Designing a minibinder against PqqD

How does a small protein grip a site where the chemistry keeps changing? Our target, coenzyme PQQ synthesis protein D (PqqD) from Halomonas, presents a strand whose backbone needs hydrogen-bond partners, nonpolar side chains on neighbouring helices, and acidic groups that are costly to take out of water. A binder has to accommodate all three.

The target sequence is: MSNPLLENTALLVRTPNLIAADLDGELVMMDAQAGCYYGISGVGTRAFELLETPISIDGLVEIITHEYEVGPETCRREMQAFVQALMENGLVRPVSQ

The starting design, a 92-residue minibinder, is: RNIAFFRLRVRRRLEEDDEEAEEAFRRIMRRIFEFIEEMRREMRRGDRRERRRLRREFRSRLEEEAKEIIREFEEENGGPFTVENTPIVETD

Structure prediction before any mutation:
Amino acid sequence: MSNPLLENTALLVRTPNLIAADLDGELVMMDAQAGCYYGISGVGTRAFELLETPISIDGLVEIITHEYEVGPETCRREMQAFVQALMENGLVRPVSQ
Amino acid sequence: RNIAFFRLRVRRRLEEDDEEAEEAFRRIMRRIFEFIEEMRREMRRGDRRERRRLRREFRSRLEEEAKEIIREFEEENGGPFTVENTPIVETD
Repeated sequence: MSNPLLENTALLVRTPNLIAADLDGELVMMDAQAGCYYGISGVGTRAFELLETPISIDGLVEIITHEYEVGPETCRREMQAFVQALMENGLVRPVSQ
Repeated sequence: RNIAFFRLRVRRRLEEDDEEAEEAFRRIMRRIFEFIEEMRREMRRGDRRERRRLRREFRSRLEEEAKEIIREFEEENGGPFTVENTPIVETD
């Protein structure tokens, strides 16, 4: 089977055991085997914090629109793109495969 | 508020499959990580204004430092390593 499409209700969580450093609200992560460093800032840092426990894109949007001045449509579009990018780089994965 | 998500990747050019190149790669990655830890310590010691400035400059300072570290191991673009800094997500 192909990978399922990313659904707004599917539960997602951080990849376990990421090596990370918090730089006063910015996050830096390392994948030494791939030779990559990743940086996350802004609202993305809050979203990545929320991903420490299982949460869906719908869940992220709900929390973030109550914490930040952003419209729900804009927030959803941005969260969809951000989460997709996190998954493509191995930083986030679906809960229970 | 913005979302920014970037990736900085250190890559070997082609196929230098020797122990010296692999050791150099590991040293470069270690040096970059040490710089990140140093920035973290600097932010913890700084006042609110200094922390805001460091947060703002972090991406560019990291890229510049990575390039400088690689330059120390290589002179020009003929060396075995490059760095790519890719903005993956950036919103207004």

Every structure and every verdict on binding here comes from computation, with no experimental measurement behind it.

In the starting model, the binder's first strand pairs with the target's backbone from Gly35 to Val43, while two binder helices cover the target's Tyr37, Val28, Leu23 and Asp24. Each step modifies the best design so far and is compared with it.

Step 1. A4I scores about level with the starting design. The binder's Ala4 makes a backbone hydrogen bond with the target's Ser41, and isoleucine makes the same one. The extra carbons find nothing to touch on the target, so we keep alanine.

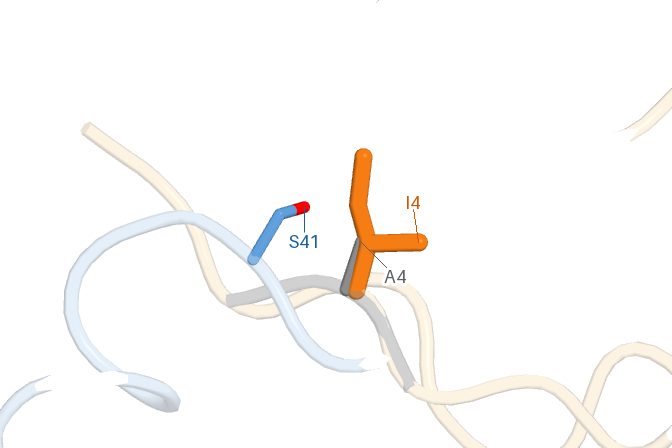
A4I beside target Ser41, with the old side chain gray, the new one orange and target residues blue, as in all the close-ups. Only one of the repeated predictions is pictured each time, with dashes for its possible hydrogen bonds; the text goes by what most predictions agree on, which may be fewer bonds.

Step 2. With V10I, predicted binding is essentially unchanged. Either residue pairs its backbone with the target's Gly35. This is again a main-chain interaction, which a slightly longer side chain would not be expected to alter. Valine stays.

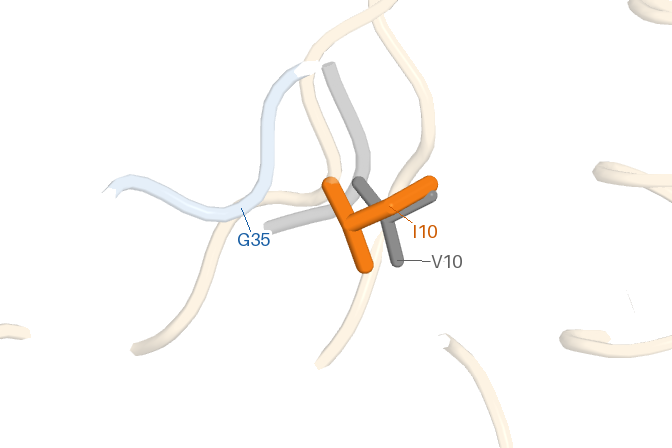
V10I beside target Gly35.

Step 3. R1K+F25Q has a neutral predicted effect and is set aside. The binder's Arg1 rests on the target's Val43 and its Phe25 on the target's Gly35; the replacements only graze those partners. Meanwhile binder Met29 picks up target Cys36. The two weakened contacts appear to be peripheral.

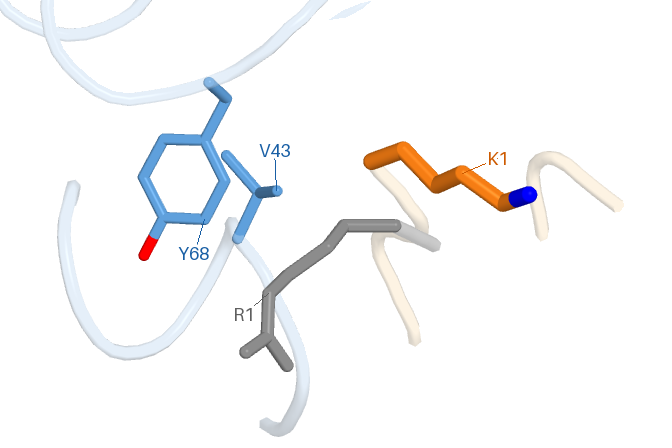
R1K with target Val43 and Tyr68.

Step 4. I36E is predicted to bind about as well as the starting design. Glutamate lies against the target's Val28 and Tyr37 as isoleucine does, presumably using its methylene groups. Elsewhere, binder Arg1 gains a hydrogen bond to the backbone of target Glu69, and binder Leu62 reaches target Tyr37, but the backbone of binder Met29 loses its hydrogen bond to that tyrosine. With no net gain, isoleucine remains.

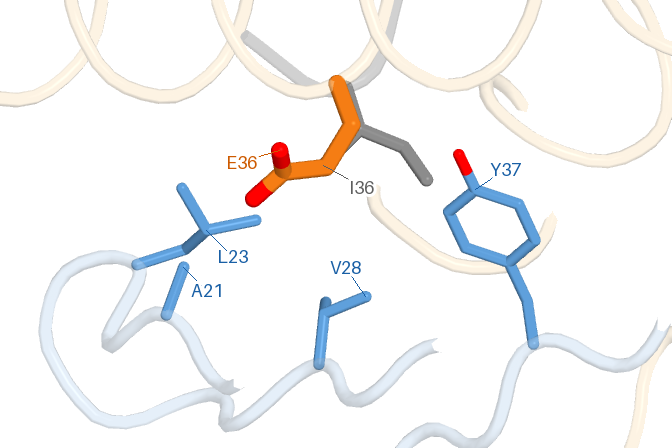
I36E with target Ala21, Leu23, Val28 and Tyr37.

Step 5. F6I is a poorer predicted binder. The binder's Phe6 both pairs its backbone with the target's Gly39 and packs against it, whereas the variant cannot be placed reliably. Glycine has no side chain, so it leaves a flat patch that a ring can cover. A branched aliphatic group probably fits that patch less well.

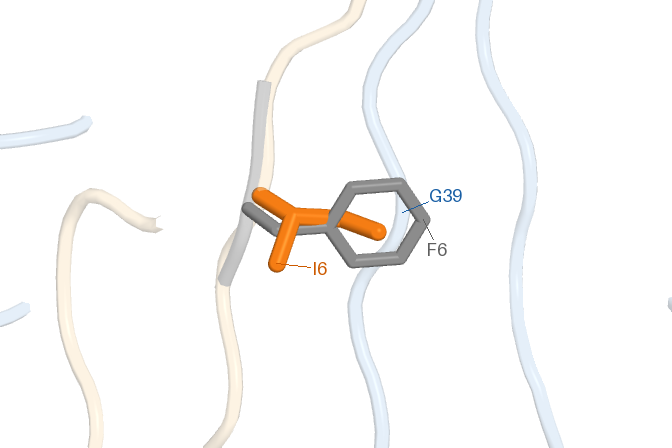
F6I beside target Gly39.

Step 6. F5E+F25I scores far below the best design so far, and its pose is uncertain. The binder's Phe5 normally sits among the target's Tyr38, Ile40, Phe82, Ala85, Leu86, Asn89 and Leu91. Burying a carboxylate in that largely nonpolar pocket is the likely problem, although position 25 also gives up its ring beside target Gly35, and neither substitution is tested alone.

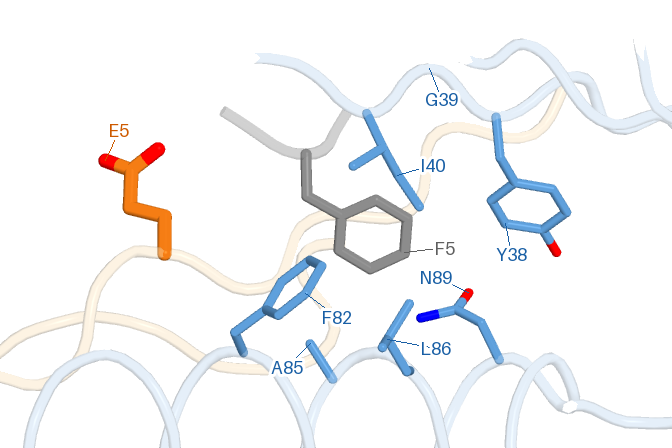
F5E, with the variant laid onto the earlier design's pose, near target Tyr38, Ile40, Phe82, Ala85 and Leu86.

Step 7. R1I+F6L+F33K+E37D is predicted to diminish binding, and no dependable arrangement emerges. The binder loses its ring over target Gly39 and another, Phe33, against target Met30 and Tyr37. These seem likelier causes than changing Arg1, beside target Val43, or Glu37, which only brushes target Ala21, but we cannot separate them.

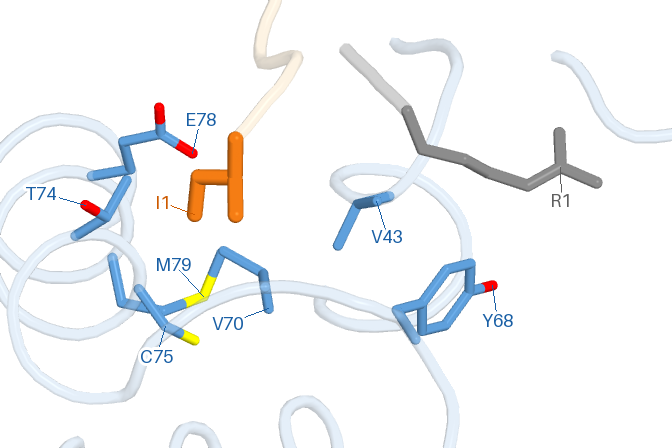
R1I, with the variant laid onto the earlier design's pose, near target Val43, Tyr68, Val70 and Glu78.

Step 8. For F6V+R7V, the predicted effect is negative. The binder's Arg7 lies along the target's Cys36 and Tyr38 and hydrogen-bonds to its Asn89; a valine side chain has neither that reach nor a donor. Position 6 also loses its ring again. The variant has no trustworthy pose, and either loss could contribute.

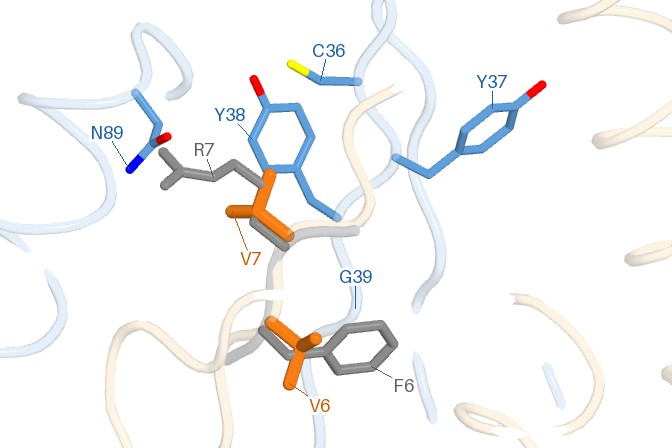
R7V and F6V with target Cys36, Tyr37, Tyr38, Gly39 and Asn89.

Step 9. F5Y+R9Y is predicted to bind far worse, with its placement left unresolved. Tyrosine adds only a hydroxyl to the binder's Phe5, but in the pocket by target Phe82 and Leu86 that group would need room and a polar partner. A poor fit there is plausible, though replacing binder Arg9, which leans on target Cys36, may also matter.

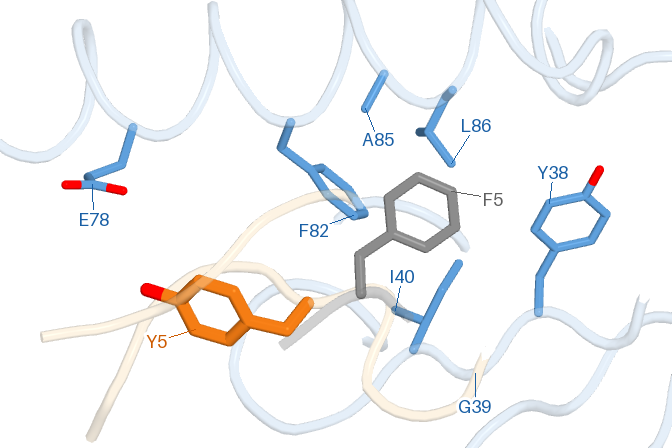
F5Y with target Tyr38, Ile40, Phe82, Ala85 and Leu86.

Step 10. I32V makes no appreciable difference to predicted binding. Valine still packs against the target's Tyr37, which suggests that isoleucine's extra carbon is dispensable. The starting design remains the best design so far.

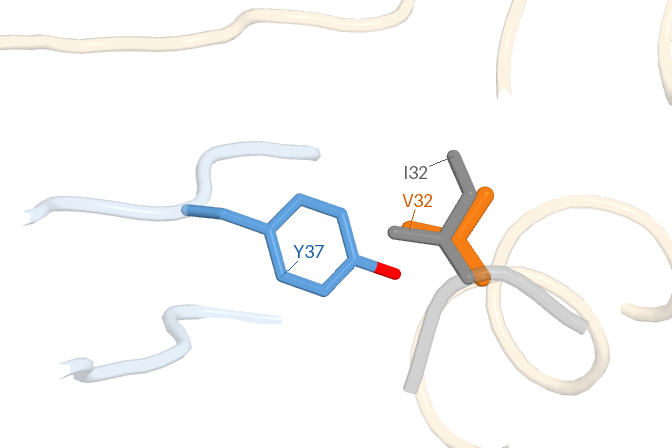
I32V beside target Tyr37.

Step 11. I32P scores below the starting design, and the contact with target Tyr37 can no longer be modelled with confidence. Since the smaller valine is tolerated, size is an unlikely explanation. Proline lacks the amide hydrogen that a helix needs, so it probably distorts the binder's first helix.

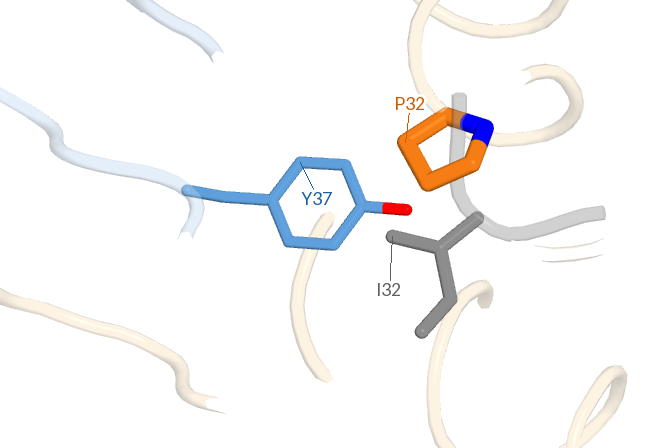
I32P beside target Tyr37.

Step 12. I3V+F6L+F33K+R55E is a far poorer predicted binder, with no reliable pose. It shortens the binder's Ile3, which nestles against target Val43, Gly44, Glu78, Met79 and Phe82, and removes the same two rings as step 7. It also turns binder Arg55, a salt-bridge partner of target Asp24, into an acid near Asp24 and the target's Glu26. Repulsion may compound the lost packing, but the individual costs are unknown.

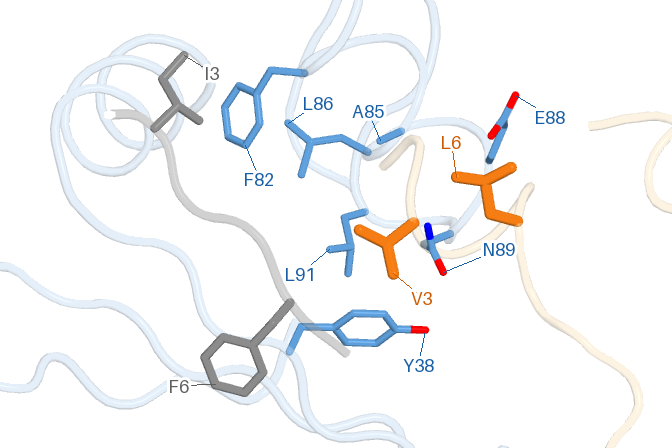
I3V and F6L, with the variant laid onto the earlier design's pose, near target Tyr38, Phe82, Ala85, Leu86 and Asn89.

Step 13. The predicted effect of R7K+M29R+M43A+F58Y is negative, and the binding geometry is unclear. Lysine may not reproduce Arg7's hydrogen bond to target Asn89, and Arg29 brings a charge to where methionine covers target Gly35 and Tyr37. The binder's Met43 and Phe58, both on target Leu23, become smaller and more polar, respectively. Any of these could be responsible.

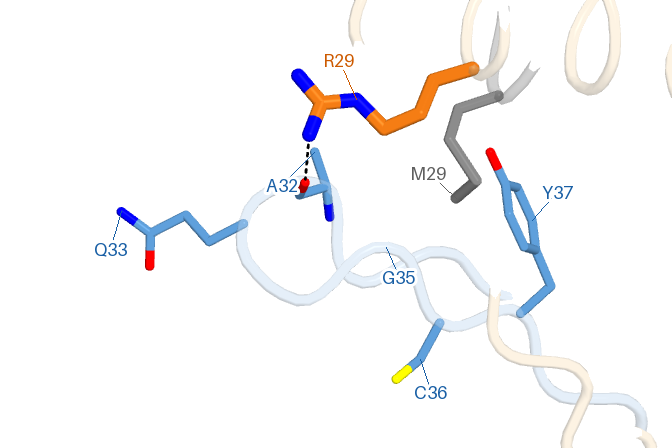
M29R with target Ala32, Gln33, Gly35, Cys36 and Tyr37.

Step 14. F6W+L62M is predicted to boost binding and becomes the best design so far. The binder's Trp6 keeps phenylalanine's interactions with target Gly39, extends onto target Tyr38 and hydrogen-bonds to target Glu26. An indole suits this spot, being both a broad flat ring and a donor. Binder Met62 also packs against target Tyr37, where leucine has no steady contact, so either substitution may supply the gain.

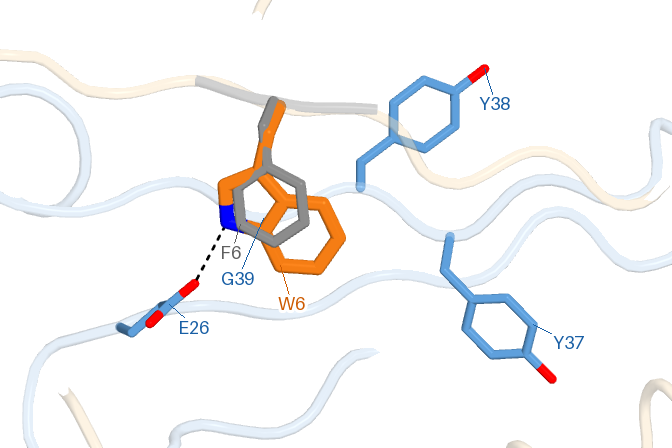
F6W with target Glu26, Tyr37, Tyr38 and Gly39.

Step 15. N2G+I36V+M39V+M43V scores above the step 14 design and is carried forward. The binder's Gly2 retains the backbone bond with target Val43, and its Val36 keeps target Val28 but lets go of Tyr37. Binder Val39, like the methionine before it, only skims target Leu23, and the binder's own Val43 loosens its hold on that leucine. Binder Met29 gains target Met30, but these contacts do not clearly explain the improvement.

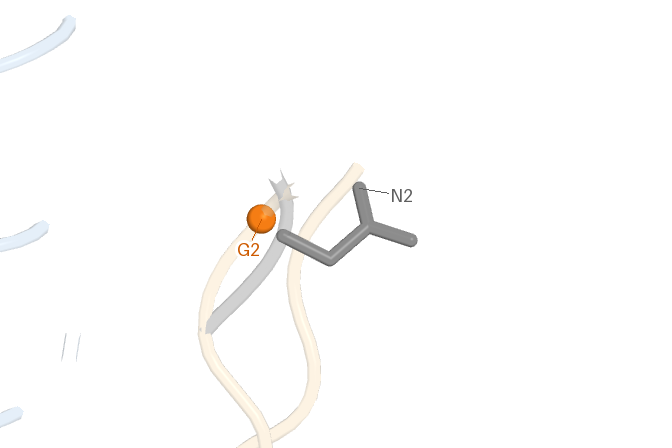
N2G, with no target residue close enough to be drawn.

Step 16. F25H+R55L is a better predicted binder, and we keep both substitutions. The binder's His25 only brushes target Ala32 and Gly35, where phenylalanine packs on the glycine. Binder Leu55 gives up arginine's salt bridge and hydrogen bond with target Asp24, but lies against both that residue and Leu23. Binder Val39 now packs on Leu23 too, and binder Met29 on target Cys36. Better nonpolar coverage may outweigh an exposed ion pair, though neither substitution is isolated.

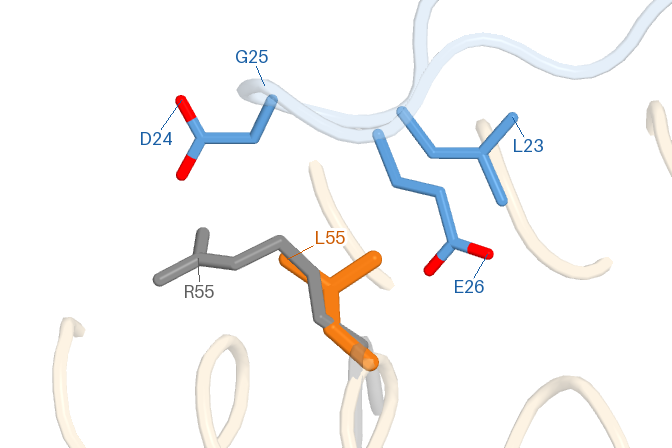
R55L with target Leu23, Asp24, Gly25 and Glu26.

Step 17. P87L is predicted to bind better and becomes the best design so far. Neither residue has a steady contact with the target, so the interface offers no direct explanation. Position 87 lies in the binder's second strand, where replacing proline restores an amide hydrogen and might steady the fold.

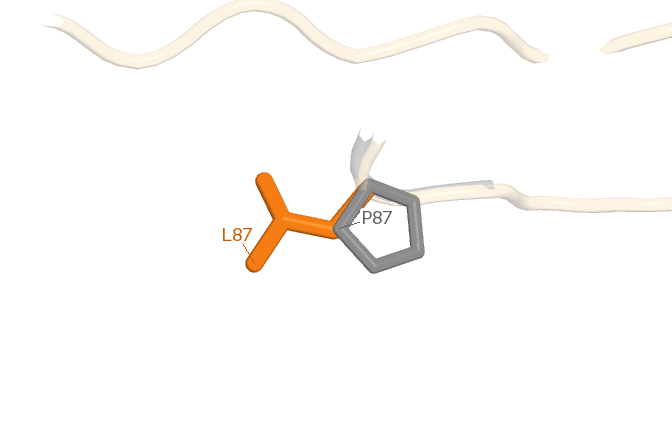
P87L, with no target residue close enough to be drawn.

Step 18. R1S+H25F+M62F+N85D scores about the same and is not adopted. The binder's Phe25 restores packing on target Gly35, and its Phe62 takes over from methionine on target Tyr37. Binder Ser1, like arginine, is only marginally engaged, and position 85 stays clear of the target. Elsewhere, gains such as binder Trp6 on target Val28 come with losses: binder Phe33's backbone bond to target Tyr37, and binder Val39's packing on target Leu23.

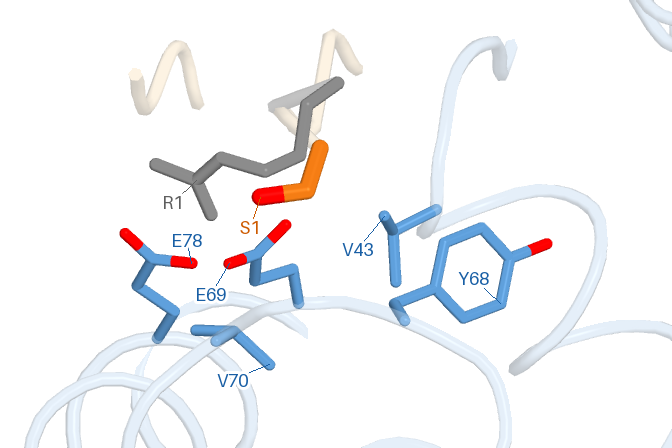
R1S with target Val43, Tyr68, Glu69, Val70 and Glu78.

The best design overall is the one from step 17, carrying N2G+F6W+F25H+I36V+M39V+M43V+R55L+L62M+P87L. It is predicted to bind far better than the starting design, with a confidently modelled interface.

Its sequence is: RGIAFWRLRVRRRLEEDDEEAEEAHRRIMRRIFEFVEEVRREVRRGDRRERRRLLREFRSRMEEEAKEIIREFEEENGGPFTVENTLIVETD

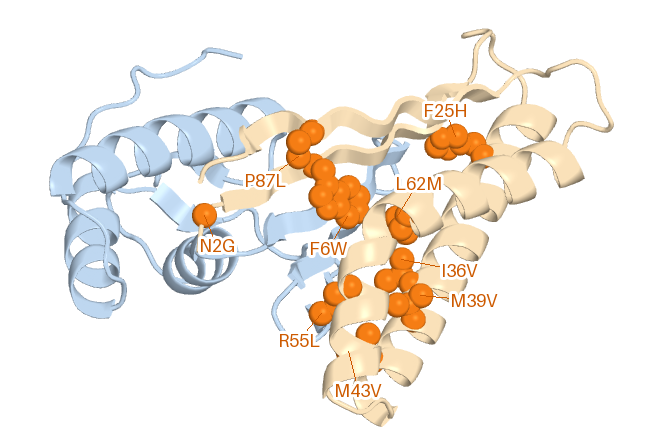
The whole final complex, with the target pale blue, the binder pale orange and the side chains that differ from the start as orange spheres.

So what does this target want? The predictions favor a binder strand that pairs with the target's backbone through positions 2, 4, 6, 8 and 10. Along it, they favor nonpolar Ile3 and Phe5 against the target's helices, Arg7 reaching target Asn89, and an aromatic ring at position 6 over target Gly39. Tryptophan there can also reach target Glu26.

On the binder's helices, the favored arrangement surrounds target Tyr37 with Met29, Ile32, Phe33 and Met62, with valine acceptable at 32. Binder Val36, Val39, Leu55 and Phe58 cover the nonpolar patch at target Leu23 and Val28, while binder Arg51 keeps a salt bridge to target Asp24. Binder positions 1, 4, 10, 25 and 36 allow some latitude, and leucine is preferred to proline at 87.

The predictions argue against proline at binder position 32 and branched aliphatic side chains at 6. More tentatively, because these appear only in combinations, they disfavor a charge or hydroxyl at 5, positive charges at 29 and 33, and an acid at 55 facing the target's own acids.